# Side-chain swaps in a nanobody directed at *Thomasclavelia ramosa* sigma-70

A lysine projected from a helix of the target, offering both a charged tip and a long nonpolar stem. It belonged to a largely helical site on RNA polymerase subunit sigma-70 from *Thomasclavelia ramosa*, against which a nanobody was varied. All structures and binding effects described here were computed, not measured.

Target sequence: MRIPKKNLTAEQSRIREDLENQLKYKGLDGKYFQDLVEDYIFLLVKKDTLQEDIDENGVRITTYNSKGLPIEKKNESYDLLLKYNQQMIKILEYLGIKPSENTVSGGSDDEL

Starting nanobody: EVQLVESGGGLVQAGGSLRLSCVASGIDVELDGIAWYRQPPGNERDWVATIVGNITMYADSVKGRFTVSRDNAKNTLYLQMNSLEPEDTATYYCWDLDTKIWGQGTLVTVSS

Modelled complex:
Amino acid sequence: MRIPKKNLTAEQSRIREDLENQLKYKGLDGKYFQDLVEDYIFLLVKKDTLQEDIDENGVRITTYNSKGLPIEKKNESYDLLLKYNQQMIKILEYLGIKPSENTVSGGSDDEL
Amino acid sequence: EVQLVESGGGLVQAGGSLRLSCVASGIDVELDGIAWYRQPPGNERDWVATIVGNITMYADSVKGRFTVSRDNAKNTLYLQMNSLEPEDTATYYCWDLDTKIWGQGTLVTVSS
Repeated sequence: MRIPKKNLTAEQSRIREDLENQLKYKGLDGKYFQDLVEDYIFLLVKKDTLQEDIDENGVRITTYNSKGLPIEKKNESYDLLLKYNQQMIKILEYLGIKPSENTVSGGSDDEL
Repeated sequence: EVQLVESGGGLVQAGGSLRLSCVASGIDVELDGIAWYRQPPGNERDWVATIVGNITMYADSVKGRFTVSRDNAKNTLYLQMNSLEPEDTATYYCWDLDTKIWGQGTLVTVSS
């Protein structure tokens, strides 16, 4: 399923275009590669949501039981974030694109 | 209002199978990131499986035995659990990462 551009951030949309341009440059056409790019973008959208939760709440959070008492537990967003990153790296490898380092200086260019 | 309702839990002998359902309302299971978690007695919740777009991912402990699937017409996720072991005993939850909403859980007990 292709996510509409209106449902992507400017950065997510730029990443999709960059990946599509790299496929075109490599001569990798066909549904298999196009589907991999869409899978990557779908994961990216959900990963960004998970990252926002981690940025706000941290990797361990306080919740409250039925009696209103505080308990600490791991943030489920962190577990999934790690799994999404691993899967996204695998997709880049299938596309023949070097896995990115997760750094700000490396930005979206490293993901292409 | 977003609601996730799990069902299909019960008592099963080791080596048996169960199929869990997660019926969603207020979200679209095709578009949202939804994961299965489980909480063994006395332990934290552990990630089990995720379906996002066309990608499925599984924890190593369940890989090859559990299959996650989605029925978009019924707005429902399924977790097919085969070759169940006593260590699979837990309350199973579905979780929507986009809204942070949990279902109520369904108890699975695997007897030896």

Numbering ran sequentially along each chain rather than following an antibody scheme. Every swap was in the binder, and each variant was built on, and compared with, the best design so far.

## 1. p.Asp98Leu

With p.Asp98Leu, predicted binding was severely compromised. In the starting design, CDR3 Asp98 lay against the target's Lys46 and formed a salt bridge with it. Leucine is of similar size but cannot pair with a charge. The variant could not be placed reliably on the target, which suggested that the ion pair helped anchor the loop.

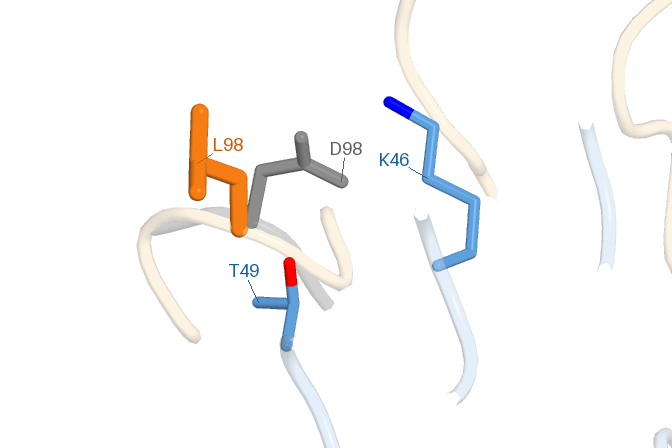
The p.Asp98Leu swap beside target Lys46 and Thr49, with the old side chain gray, the new one orange and target residues blue. In every panel, a dashed line is a polar contact in that particular model; some don't hold up in repeat predictions, and the text doesn't count them.

## 2. p.Thr50Val/p.Met57Gln

The p.Thr50Val/p.Met57Gln variant performed far worse in prediction than the starting design. In CDR2, Thr50 had touched the target's Tyr84, while Met57 had stretched across Lys83, Tyr84 and Gln87. No dependable pose emerged. A polar amide may have covered that surface less well than methionine, although the swaps were not separated.

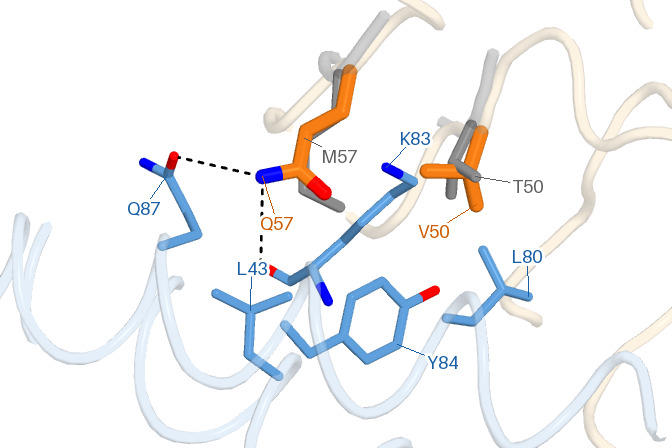
The p.Thr50Val/p.Met57Gln swaps with target Leu43, Leu80, Lys83, Tyr84 and Gln87.

## 3. p.Gly33Asp

Carrying p.Gly33Asp, the binder formed a weaker predicted interaction. Gly33 in CDR1 had only grazed the target's Lys46 and Tyr84. An acid near a lysine might seem attractive, yet the binding mode became uncertain. Possibly the short carboxylate shed water without reaching a compensating partner.

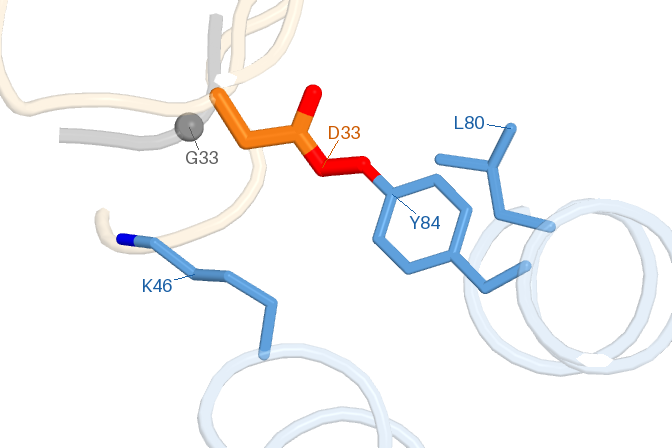
The p.Gly33Asp swap with target Lys46, Leu80 and Tyr84.

## 4. p.Ile55Ala/p.Trp95Lys

The complex bearing p.Ile55Ala/p.Trp95Lys was likely much looser. Ile55 in CDR2 had rested against the target's Asp39, Leu43 and Gln87, and Trp95 in CDR3 had covered Glu76 and Leu80. The variant found no convincing placement. Both swaps removed hydrophobic bulk, and any attraction between the new lysine and Glu76 apparently failed to compensate.

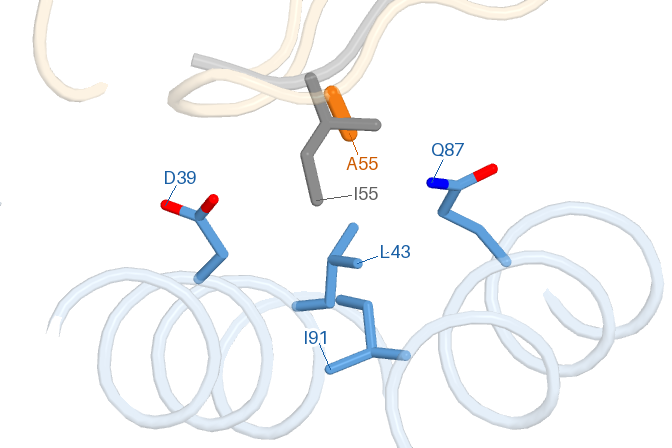
The p.Ile55Ala swap with target Asp39, Leu43, Gln87 and Ile91.

## 5. p.Asn54Gly/p.Leu97Val

The binder carrying p.Asn54Gly/p.Leu97Val showed a gain in predicted affinity. CDR2 Asn54 had skimmed the target's Met1 and Asp39, whereas Gly54 made a backbone hydrogen bond to Asp39, perhaps because glycine let the loop turn more freely. In CDR3, Leu97 had contacted target Lys46, Thr49, Leu50 and Tyr84, of which Val97 retained only Leu50. The binder's Trp95 also reached Leu50, while its Met57 left Lys83. Neither swap could be credited alone, and both were carried forward.

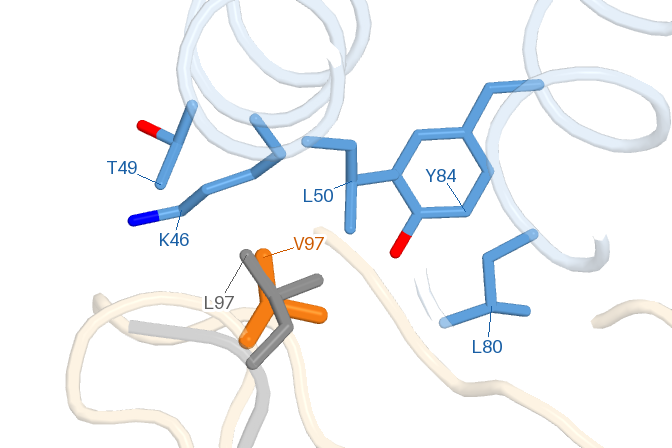
The p.Leu97Val swap with target Lys46, Thr49, Leu50, Leu80 and Tyr84.

## 6. p.Asp98Thr

The p.Asp98Thr swap left the binder's modelled hold looser. Threonine replaced the salt bridge to the target's Lys46 with a hydrogen bond. Elsewhere in the binder, Asp32 took up an ion pair with that lysine, Met57 regained target Lys83, and Trp95 lost Leu50. Together with the leucine result, this implied that position 98 needed the charge, for which a hydroxyl was only a partial substitute.

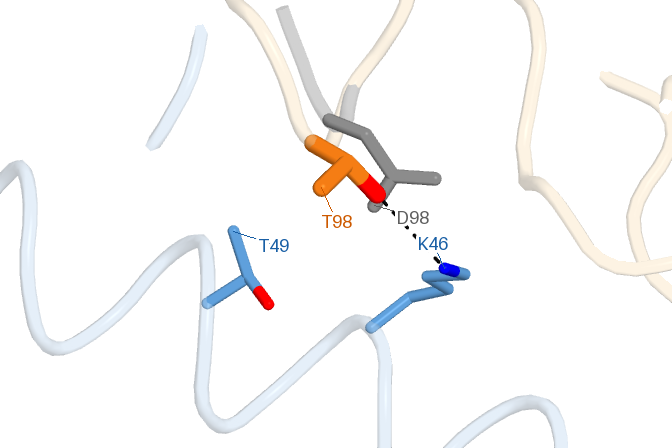
The p.Asp98Thr swap with target Lys46 and Thr49.

## 7. p.Asp32Glu/p.Ile55Gly

With p.Asp32Glu/p.Ile55Gly, binding would probably have been compromised. CDR1 position 32 remained at the fringe of the target's Phe42 and Lys46 with either acid. Gly55, however, gave up the isoleucine's contacts with Leu43 and Gln87 and scarcely reached Asp39. That lost packing was the likelier cause.

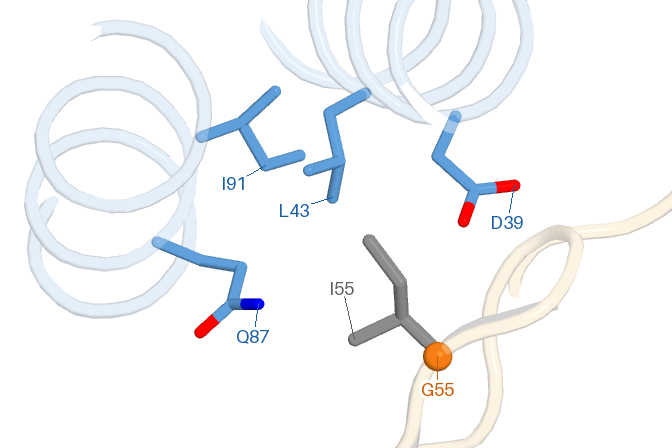
The p.Ile55Gly swap with target Asp39, Leu43, Gln87 and Ile91.

## 8. p.Glu30Val/p.Ile55Lys

The p.Glu30Val/p.Ile55Lys variant was predicted to perform worse than the best design so far. CDR1 Glu30 had lain against the target's Met1, whereas valine merely brushed Phe42. Lys55 formed a salt bridge with target Asp39 and reached Ile91, but abandoned Leu43 and Gln87. The new ion pair seemingly did not repay the packing lost at the two positions.

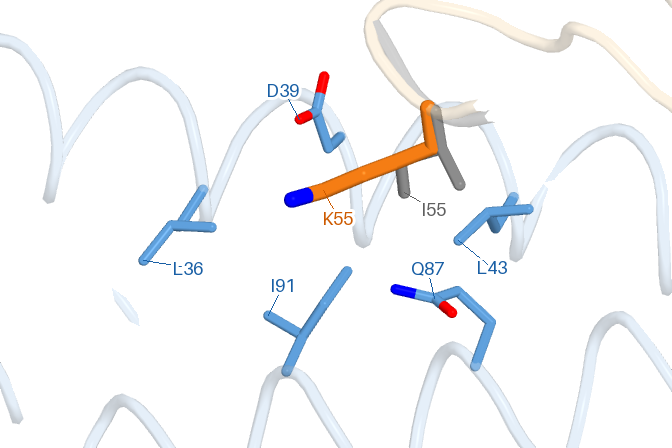
The p.Ile55Lys swap with target Leu36, Asp39, Leu43, Gln87 and Ile91.

## 9. p.Ile55His/p.Val97Trp

Carrying p.Ile55His/p.Val97Trp, the binder formed a far weaker computed interaction and had no well-defined pose. Rings replaced branched aliphatic side chains at both positions, one facing the target's Asp39, Leu43 and Gln87 and the other Leu50. Crowding at either was a plausible explanation.

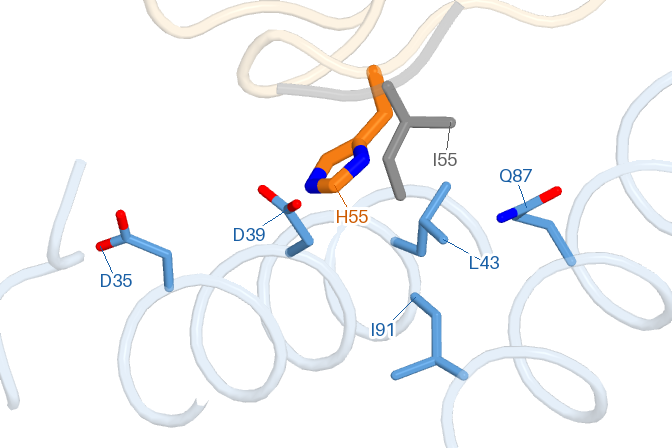
The p.Ile55His swap, laid onto the earlier design's pose, with target Asp35, Asp39, Leu43, Gln87 and Ile91.

## 10. p.Gly53Ala

The complex bearing p.Gly53Ala was likely looser. Alanine pressed against the target's Asp39 and Phe42, which this CDR2 glycine had only approached, and the binder's Thr50 and Met57 picked up Leu80 and Lys83, respectively. However, Gly54 lost its hydrogen bond to target Asp39, and Trp95 left Glu76. Even a methyl group appeared enough to shift the binder's seating.

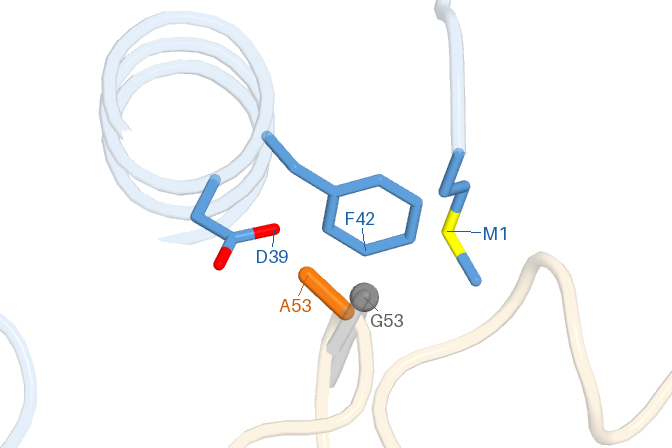
The p.Gly53Ala swap with target Met1, Asp39 and Phe42.

## 11. p.Leu31Lys/p.Gly53Tyr

The binder carrying p.Leu31Lys/p.Gly53Tyr showed a large loss of predicted affinity, and its position on the target was unresolved. CDR1 Leu31 had touched the target's Met1 and hydrogen-bonded through its backbone to Lys46. Lysine may have been repelled there, while tyrosine probably overfilled a position where even alanine was unfavorable.

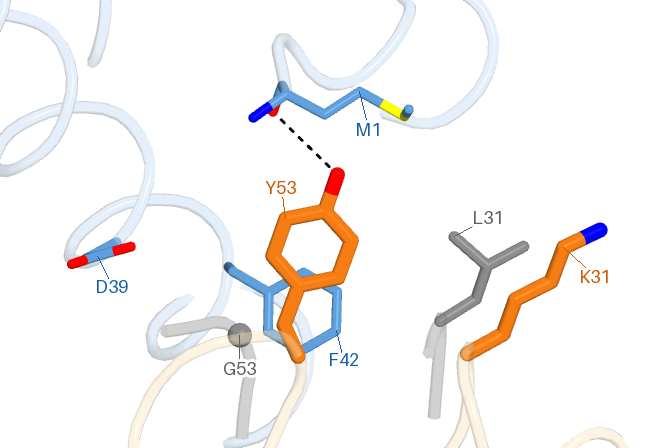
The p.Leu31Lys/p.Gly53Tyr swaps with target Met1, Asp39 and Phe42.

## 12. p.Ile55Val

The p.Ile55Val swap left the predicted hold tighter. Valine kept the contacts with the target's Asp39 and Gln87, though not Leu43 in this model, and the binder's Val52 gained contact with Lys46. Trimming one carbon may have let CDR2 settle closer while preserving a branched nonpolar side chain. The swap was retained.

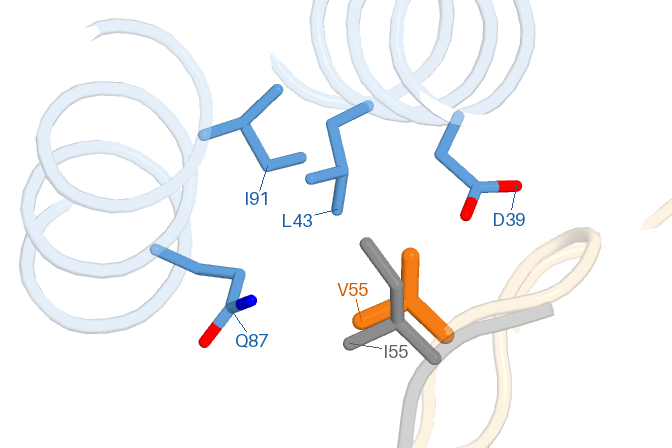
The p.Ile55Val swap with target Asp39, Leu43, Gln87 and Ile91.

## 13. p.Gly33Gln/p.Thr50Ser

With p.Gly33Gln/p.Thr50Ser, predicted binding improved. Where glycine had made only glancing contact, Gln33 lay along the target's Lys46 and Tyr84 and hydrogen-bonded to Thr49 and Tyr84. Ser50 withdrew from Tyr84 and just skirted Leu80, possibly making room. The binder's Val97 moved from target Leu50 to Leu80, and Lys100 formed a salt bridge with Asp53. Gly54 lost its hydrogen bond, and Asp98 kept its ion pair with Lys46 but no longer nestled against it.

Being longer than aspartate and neutral, glutamine plausibly suited this partly nonpolar spot, although its effect was not isolated. Both swaps were kept.

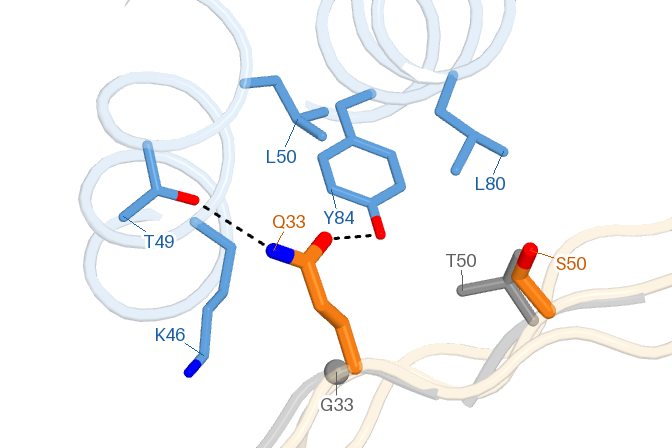
The p.Gly33Gln/p.Thr50Ser swaps with target Lys46, Thr49, Leu50, Leu80 and Tyr84.

## 14. p.Gln33Glu/p.Val52Tyr

The p.Gln33Glu/p.Val52Tyr variant performed far worse in prediction, yielding no trustworthy pose. Glutamate resembles glutamine in shape but is charged and cannot donate a side-chain hydrogen bond to the target's Thr49 or Tyr84. Val52 had been enclosed by target Phe42, Leu43, Lys46 and Tyr84, probably leaving little room for tyrosine. Either swap could have been responsible.

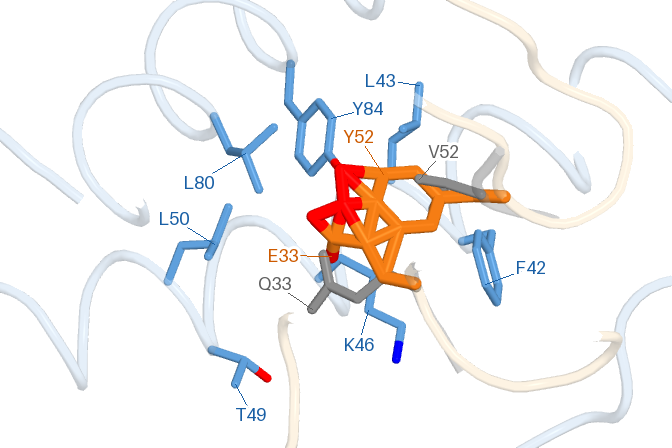
The p.Gln33Glu/p.Val52Tyr swaps with target Phe42, Leu43, Lys46, Thr49, Leu50, Leu80 and Tyr84.

## 15. p.Ile34Met

Carrying p.Ile34Met, the binder formed a stronger predicted interaction. Neither side chain at this CDR1 position touched the target consistently, so contacts did not explain the gain. Methionine may have altered the internal support for neighboring Gln33. It was carried forward.

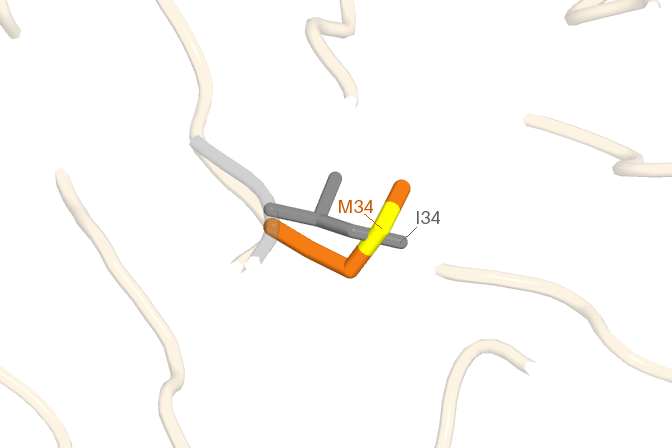
The p.Ile34Met swap, with no target residue close enough to be drawn.

## 16. p.Gln33Gly/p.Val55Ile

The complex bearing p.Gln33Gly/p.Val55Ile was likely much looser. Restoring glycine removed the hydrogen bonds to the target's Thr49 and Tyr84. Ile55 touched Asp39 and Gln87 but missed Leu43, which valine had by then reached. The binder's Gly54 recovered its hydrogen bond, and Trp95 and Val97 returned to target Leu50, but the Val52–Lys46, Val97–Leu80 and Lys100–Asp53 links between binder and target were lost. The result was consistent with Gln33 and Val55 both mattering, without apportioning the loss.

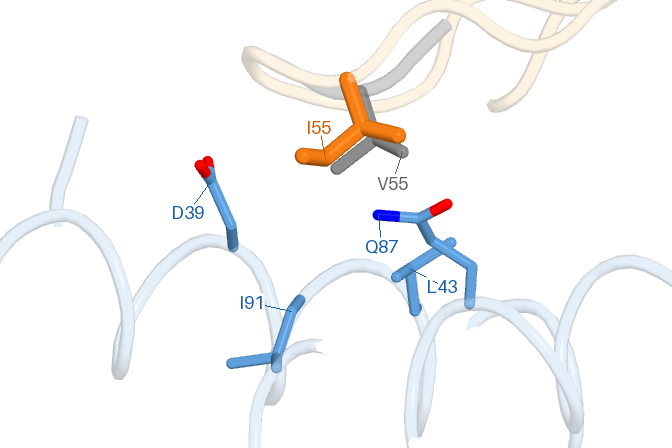
The p.Val55Ile swap with target Asp39, Leu43, Gln87 and Ile91.

## The best design and the preferences of the site

The best design overall was variant 15, which carried p.Gly33Gln/p.Ile34Met/p.Thr50Ser/p.Asn54Gly/p.Ile55Val/p.Leu97Val. Its interface was modelled with confidence, and its predicted binding far exceeded that of the starting nanobody.

Final nanobody: EVQLVESGGGLVQAGGSLRLSCVASGIDVELDQMAWYRQPPGNERDWVASIVGGVTMYADSVKGRFTVSRDNAKNTLYLQMNSLEPEDTATYYCWDVDTKIWGQGTLVTVSS

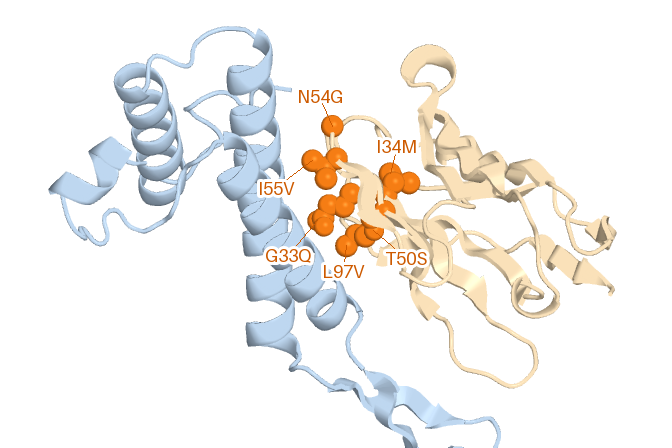
The whole final complex, with the target pale blue, the binder pale orange and side chains that differ from the start as orange spheres.

The predictions favored a binder organized around the target's Lys46 and Tyr84. Lys46 called for an acid at binder position 98 and also bonded to the backbone of Leu31. A long, neutral amide at 33, accompanied by serine at 50, linked target Thr49 and Tyr84. Compact valines at 52 and 55 covered the surface around target Phe42, Leu43 and Gln87, with glycines at 53 and 54 between them. The binder's Met57 spanned target Lys83, Tyr84 and Gln87, Trp95 and Val97 covered Leu80, and Lys100 paired with Asp53. Methionine was preferred at 34 despite lying outside the interface.

The predictions disfavored removing the charge at 98, placing an acid at 33 or adding a side chain at 53. On the less direct evidence of paired swaps, they also argued against rings at 52, 55 or 97, against alanine, glycine or lysine at 55, and against polar replacements for Leu31, Met57 or Trp95. Added contacts, even a salt bridge, did not ensure a predicted gain when existing packing was lost.